A phenylalanine ends the chain of the target, a peptidase S24/S26A/S26B/S26C domain-containing protein from unclassified Gammaproteobacteria, and lies in a largely nonpolar patch of strands that a 68-residue minibinder is modelled to cover. All structures and binding effects described here are predicted by computation, and none has been measured.

Target sequence: MLNLFQVSGVSMMPSYKPRQYVLSFASRNIKKDDVIVFKDSKNEKFIKRVSWVNNEKFKVQSDNKNYPSVILGKVLETKDIIGKVIFKF

Starting binder: MLSEEERRRRAKFEQVVDEVEARLERFARESRHLSPEERRRQAERLHRELAEMAERILGRRAPAVRAQ

In silico complex, binder last:
């Protein structure tokens, strides 16, 4: 199952620019360095790179070194993963 | 049940996704025999055309994902 999103914000630059479209595949089978879409407790959707994954937990990082995200320090749960980004345009 | 406006919005979203899938499949098939340089040029054209198509069909209605 594929999903389409439009990027809002700059924390994934230069890899993902504002207003770019990303296509994701619904899968929770992630590994380090995958780019993923996931939801937070408020059901807001985020795009980030996997920095660490262990069983049912993961952490993320932003590609833009100038804009560290507040979510970088949090341990997140794989049940909240929407999918893996497979294409951008 | 979805309202009529919501159904139209969902139909446009699905139209874009279907078109992206079709164009990606065609690109994969047609680019197998291209040189790396020509494949890159055709990929850049594809990306531009997909963005233009998505903007035309969806406008400002695409679901956002936050890069924050």
């Amino acid at each position: 199952m594929l999903n389409l999103f439009q990027v809002s914000g700059v924390s994934m630059m230069p890899s993902y620019k504002p207003r770019q479209y990303v296509l994701s595949f619904a899968s929770r089978n992630i590994k380090k360095d995958d780019v993923i879409v996931f939801k937070d407790s408020k059901n807001e959707k985020f795009i980030k790179r996997v920095s660490w994954v262990n069983n049912e937990k993961f952490k993320v990082q932003s590609d833009n070194k100038n804009y560290p995200s507040v979510i970088l320090g949090k341990v997140l749960e794989t049940k909240d993963i929407i999918g893996k980004v497979i294409f951008k345009f | 049940m979805l309202s009529e406006e919501e159904r139209r919005r969902r139909a446009k979203f699905e139209q874009v996704v279907d078109e992206v899938e079709a164009r990606l499949e065609r690109f994969a098939r047609e680019s197998r025999h291209l040189s790396p340089e020509e494949r890159r040029r055709q990929a850049e054209r594809l990306h531009r055309e997909l963005a233009e198509m998505a903007e035309r069909i969806l406008g400002r209605r695409a679901p956002a994902v936050r890069a924050q």

That phenylalanine is F89. In the starting model, the binder's two helices rest on target F89, F87, Y21, L2 and L4. A short binder strand near the C-terminus pairs with the target backbone at Q6 and S8 on one side and K45 and I47 on the other. Every substitution is in the binder and is compared with the working design, the best so far.

## Step 1: position 25

E25→A leaves computed binding essentially unchanged. Neither side chain at this helix 1 position touches the target steadily. Binder F13 picks up contact with target N3, to no evident benefit, and the starting sequence remains the working design.

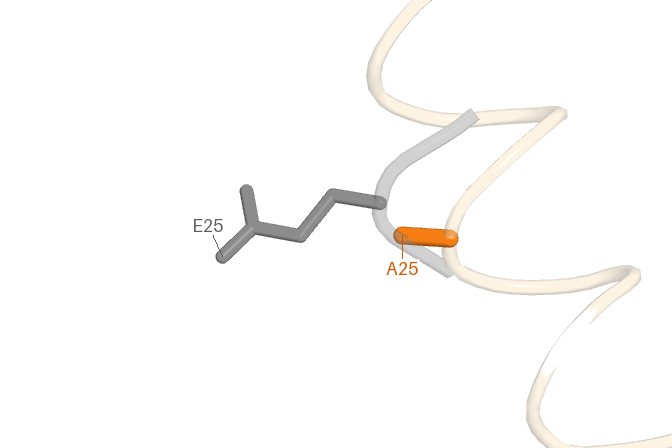
E25→A, with no target residue near enough to draw; close-ups show the old side chain in gray, the new one in orange and target residues in blue. These views use one predicted model apiece and draw its polar contacts as dashes; the discussion ignores those that don't recur across predictions.

## Step 2: positions 17 and 55

V17→I + E55→D is expected to enhance affinity, and both are carried forward. In helix 1, valine touched target L2, while the larger isoleucine also reaches L4, and binder V20 gains contact with target F87. In helix 2, the shorter aspartate preserves the hydrogen bond to target Y21. Fuller nonpolar packing is a plausible cause, though the two substitutions cannot be separated.

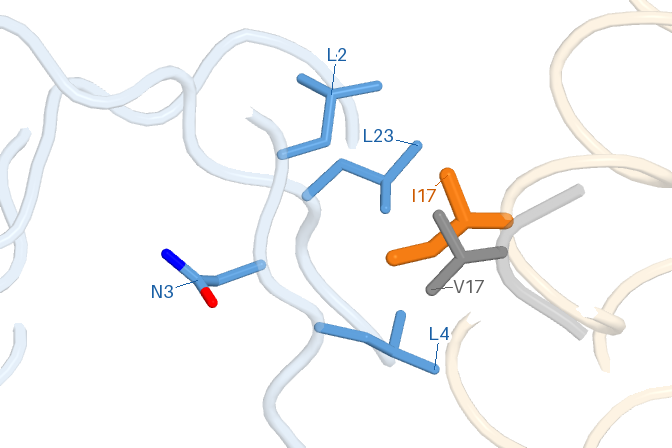
V17→I beside target L2, N3, L4 and L23.

## Step 3: positions 50 and 67

With L50→H + A67→G, computed binding goes down sharply, and the pair is discarded. The binder can no longer be placed reliably, so only the old contacts are informative. L50 lay against target F87 and F89, which suit leucine better than a polar ring. A67 nestled against target G9 and M12 and made backbone hydrogen bonds with S8, V10 and S11; glycine removes its methyl group and adds flexibility. Either change could be responsible.

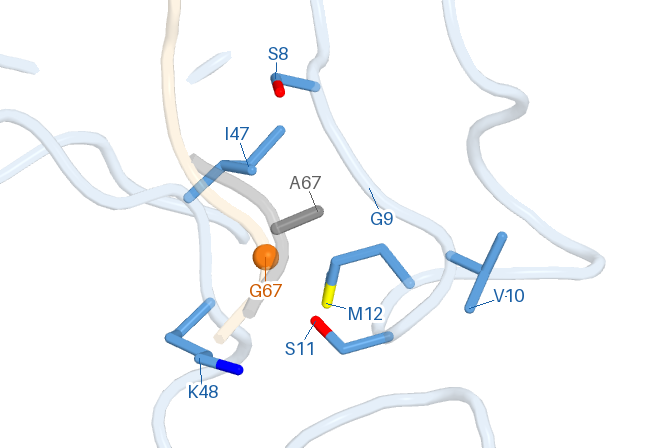
A67→G with target S8 to M12, I47 and K48.

## Step 4: position 47

H47→R raises predicted affinity and joins the working design. Histidine in helix 2 touched target F87 and F89, whereas arginine touches only F89, and binder A54 loses its own contact with that ring. Arginine can lie favorably along an aromatic face, but the contacts alone do not explain the gain.

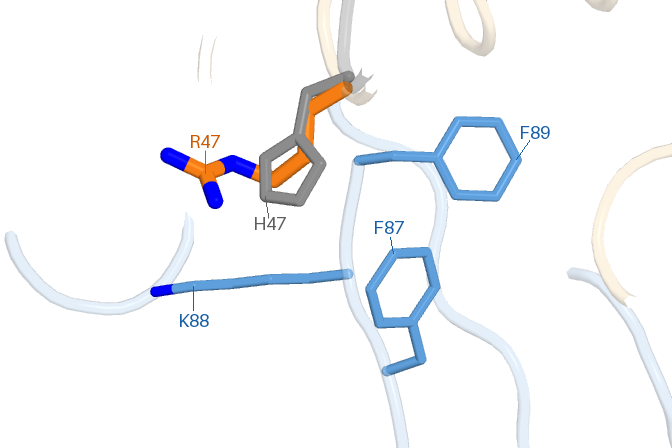
H47→R next to target F87, K88 and F89.

## Step 5: positions 55 and 65

D55→E + V65→S is expected to reduce affinity greatly and is not kept. V65, in the binder strand, filled a pocket formed by target F5, V7, V37, K45, F46 and I47. Serine retains only a backbone bond to Q6, and the strand shifts, costing binder R66 its bonds to target E44 and K45. E55 trades the hydrogen bond to target Y21 for a salt bridge with R19. Since the starting design accommodated E55, the small, polar serine is the likelier cause.

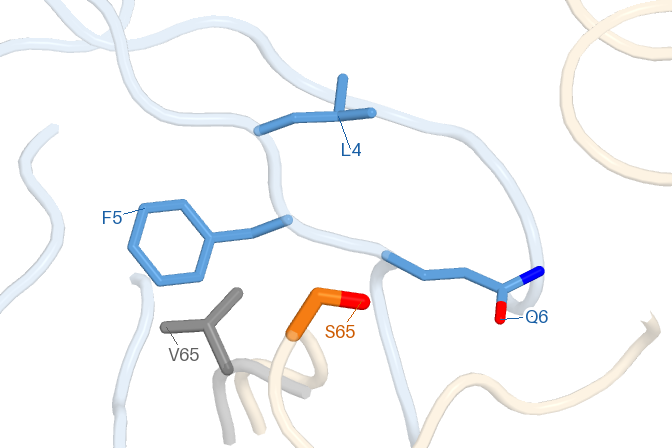
V65→S near target L4, F5 and Q6, with the old binder superimposed on the new pose.

## Step 6: positions 24 and 47

Computed binding falls steeply with L24→I + R47→A, so the working design stands. The contacts do not account for this, as position 24 still meets target F87 and position 47 still meets F89. Alanine presumably covers less of the ring, and β-branched isoleucine is less suited to a helix than leucine.

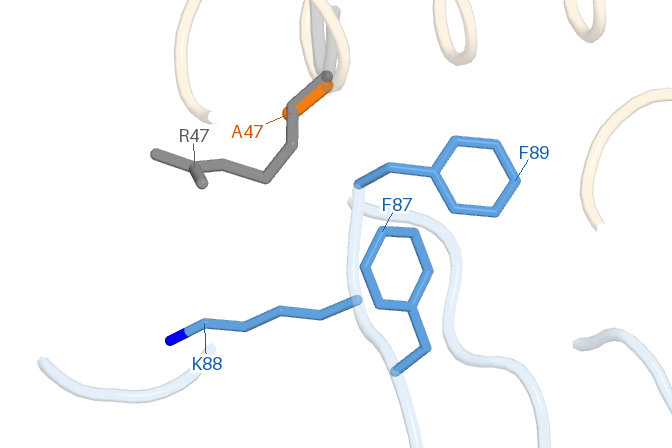
R47→A next to target F87, K88 and F89.

## Step 7: positions 17 and 64

I17→D + A64→L lowers predicted affinity and is dropped. Isoleucine sat against target L2 and L4, but aspartate only grazes that area, and binder V20 loses target F87. In the strand, L64 rests on target Q6, which alanine hardly reached. A charge facing the leucines probably costs more than this contact returns.

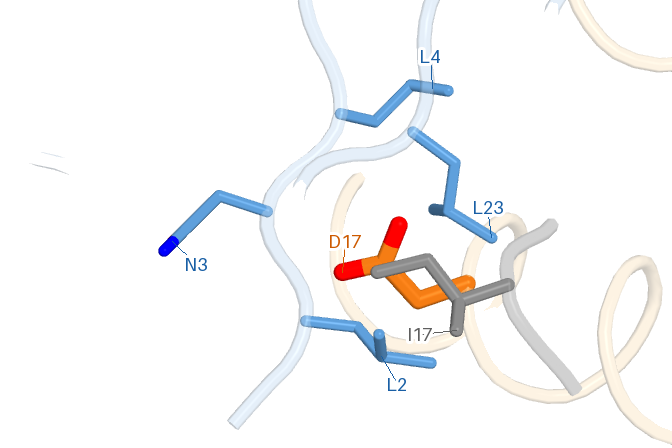
I17→D beside target L2, N3, L4 and L23.

## Step 8: positions 21 and 65

Computed binding goes down with E21→D + V65→T, and neither is retained. The shorter aspartate in helix 1 loses contact with target L2. Threonine, shaped like valine, preserves the strand pairing and adds a hydrogen bond to the backbone of target I47, but no longer touches V37 or F46. The pocket may prefer a wholly nonpolar occupant, although D21 could share the cost.

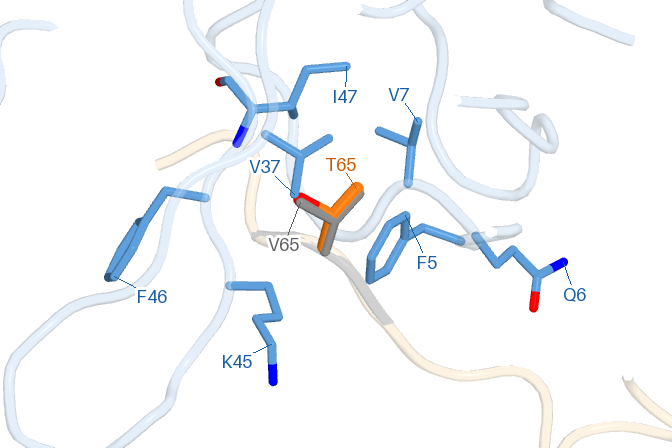
V65→T among target F5, Q6, V7, V37, K45, F46 and I47.

## Step 9: position 66

R66→E makes little difference to predicted affinity and is not adopted. The salt bridge with target E44 disappears, as does binder V65's contact with F46. Glutamate still rests on target F46 and keeps the backbone bonds to K45 and I47, suggesting that these matter more than charge.

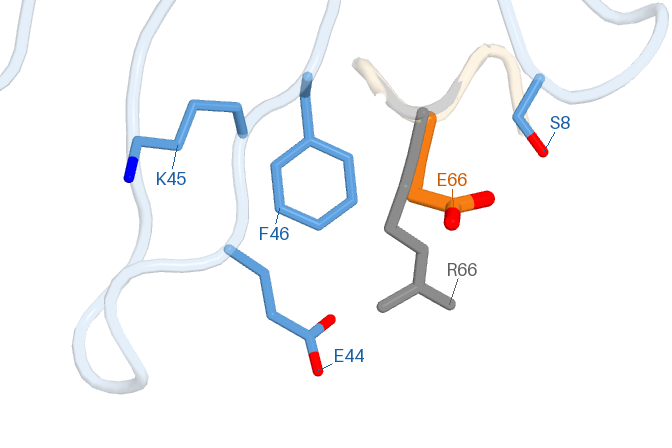
R66→E with target S8, E44, K45 and F46.

## Step 10: position 66

With R66→N, computed binding holds level, and arginine stays. A hydrogen bond to target E44 replaces the salt bridge, while the backbone pairing and F46 contact persist. This position appears tolerant of positive, negative and neutral polar side chains.

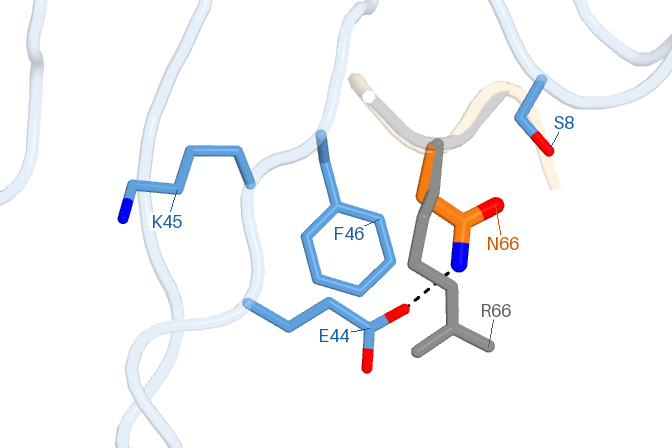
R66→N with target S8, E44, K45 and F46.

## Step 11: positions 17 and 65

I17→F + V65→Y is expected to reduce affinity substantially and is set aside. Phenylalanine extends its reach to target N3 and L23, but binder V20 and E21 lose target F87 and L2, respectively. Tyrosine leaves the valine pocket and keeps only a backbone bond to Q6, while binder A67 shifts toward target F5, Q6 and K45. The ring is probably too large for the pocket, though F17 may also contribute.

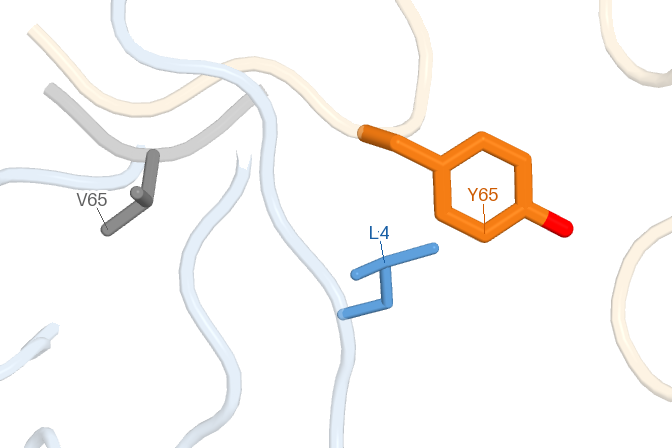
V65→Y near target L4, with the old binder superimposed on the new pose.

## Step 12: positions 51 and 60

A51→D + R60→T brings a large drop in computed binding and is rejected. A51 in helix 2 sat against target F89; aspartate makes only glancing contact with F89 and Y21, and binder V20 loses target F87. Loop position 60 has no lasting target contact in either form, so the carboxylate beside the aromatic rings is the more likely cause.

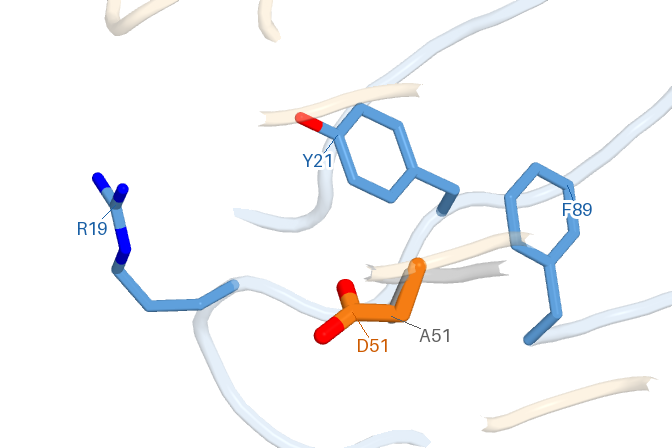
A51→D near target R19, Y21 and F89.

## Step 13: position 54

Predicted affinity falls sharply with A54→I, and alanine is retained. Its methyl group fitted against target Y21, whereas the isoleucine variant yields no reliable binding pose. Helix 2 probably lies too close to the target here to admit a bulky, branched side chain.

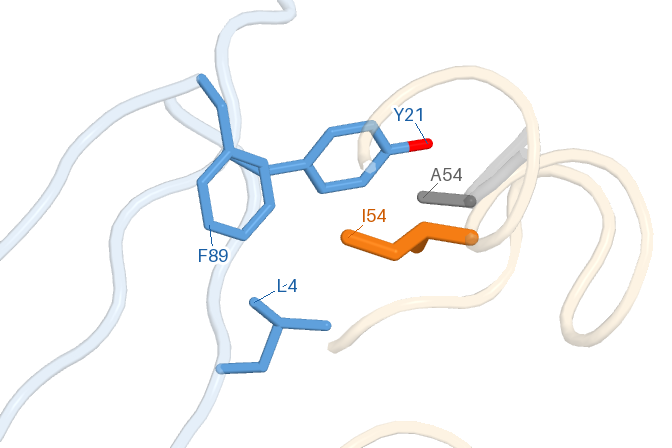
A54→I with target L4, Y21 and F89.

## Step 14: position 13

F13→S is expected to enhance affinity greatly and enters the working design. Phenylalanine had no persistent target contact, and serine only brushes target L4, so direct contacts do not explain the size of the gain. Removing the ring may let helix 1 settle more favorably.

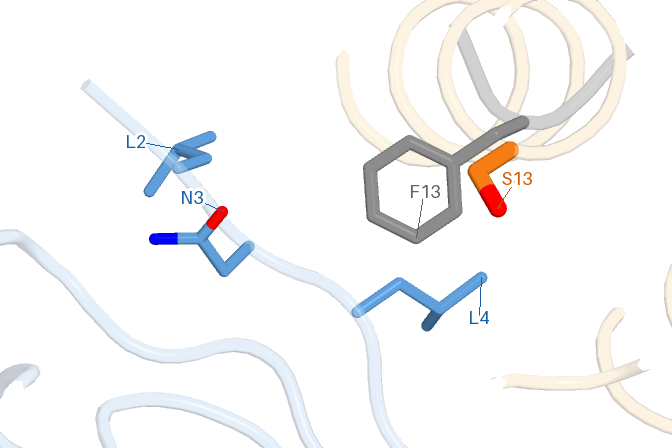
F13→S near target L2, N3 and L4.

## Step 15: positions 21 and 66

E21→L + R66→E leaves computed binding about where it was, and the working design is unchanged. Leucine touches target L2, as glutamate did. E66 keeps its backbone bonds but sets a negative charge near target E44 in place of the salt bridge. Both substitutions may be neutral, or small effects may cancel.

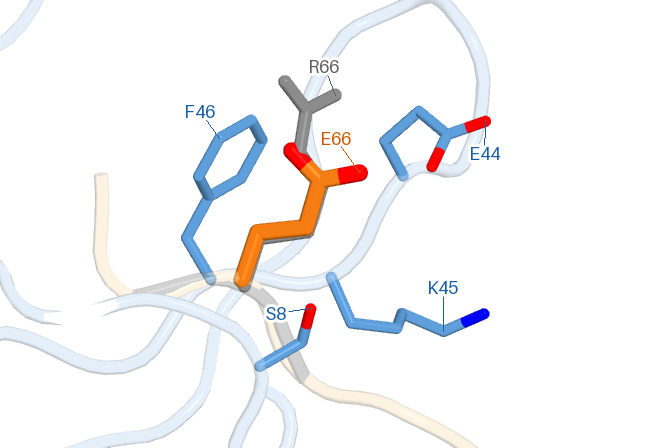
R66→E with target S8, E44, K45 and F46.

## Step 16: position 58

Predicted affinity is much the same with L58→M, which is not carried forward. Leucine in helix 2 only skimmed target L4 and Y21. The flexible methionine settles on L4, as does binder S13, but binder E21 loses target L2, so the changes may offset one another.

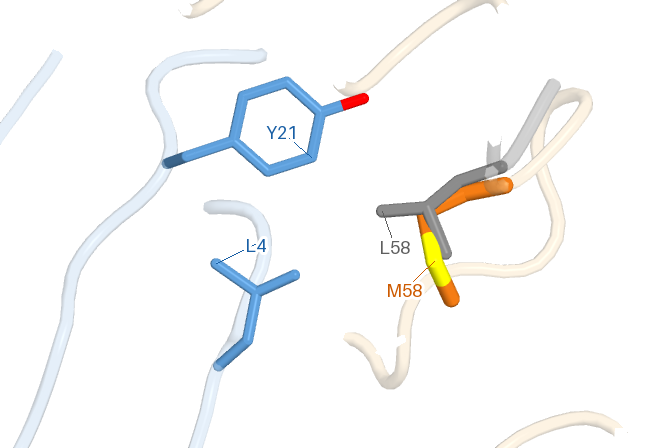
L58→M near target L4 and Y21.

## Step 17: positions 21 and 60

Computed binding goes up with E21→L + R60→P, and both are kept. Leucine preserves the contact with target L2 and gives it a nonpolar partner. Proline, like the arginine before it, has no steady target contact, but it may stiffen the loop leading to the strand. Binder D55 gains a salt bridge with target R19. E21→L brought no gain alongside R66→E, which hints at a role for proline, but neither is tested alone.

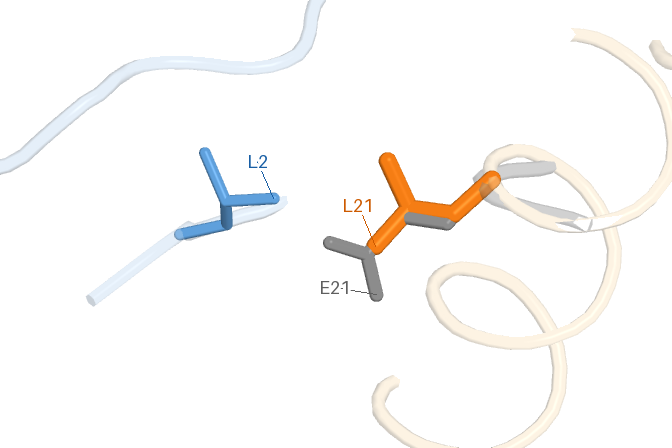
E21→L beside target L2.

## What the target favors

The best design overall carries F13→S + V17→I + E21→L + H47→R + E55→D + R60→P. Its computed binding is far stronger than the starting design's, and its interface is predicted with confidence.

Final binder: MLSEEERRRRAKSEQVIDEVLARLERFARESRHLSPEERRRQAERLRRELAEMADRILGPRAPAVRAQ

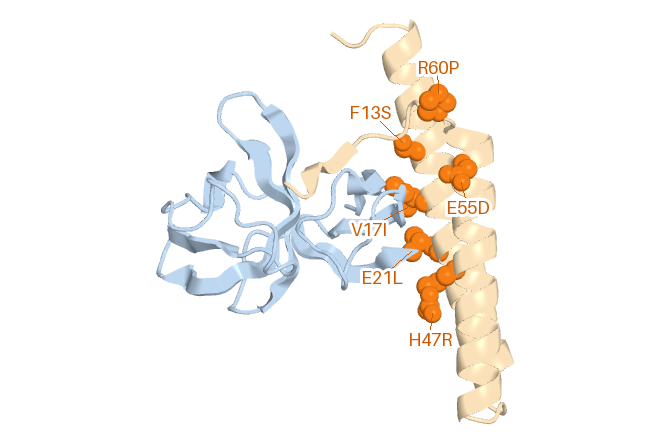
The final complex, with the target in pale blue, the binder in pale orange and side chains that differ from the start as orange spheres.

The predictions favor a binder strand that pairs with the target backbone through positions 65 to 67. Valine at 65 fills the pocket around target F5, V7, V37 and I47, and alanine at 67 fits against G9 and M12. Serine, threonine and tyrosine at 65 and glycine at 67 all appear in designs with weaker predicted binding, although always with a second substitution. Position 66 accepts varied polar side chains, and its salt bridge appears dispensable.

On the helices, the models favor aliphatic residues facing the target's nonpolar strands: binder V16, I17 and L21 over target L2 and L4, and binder V20, L24 and L50 over F87 and F89. Arginine is preferred to histidine at 47, beside target F89, and aspartate at 55 engages target Y21 and R19. Alanine suits the close approaches at 51 and 54, and serine is strongly preferred to phenylalanine at 13. The predictions argue against bulk at 54 and, less directly, against charged or polar side chains at 17, 50 and 51.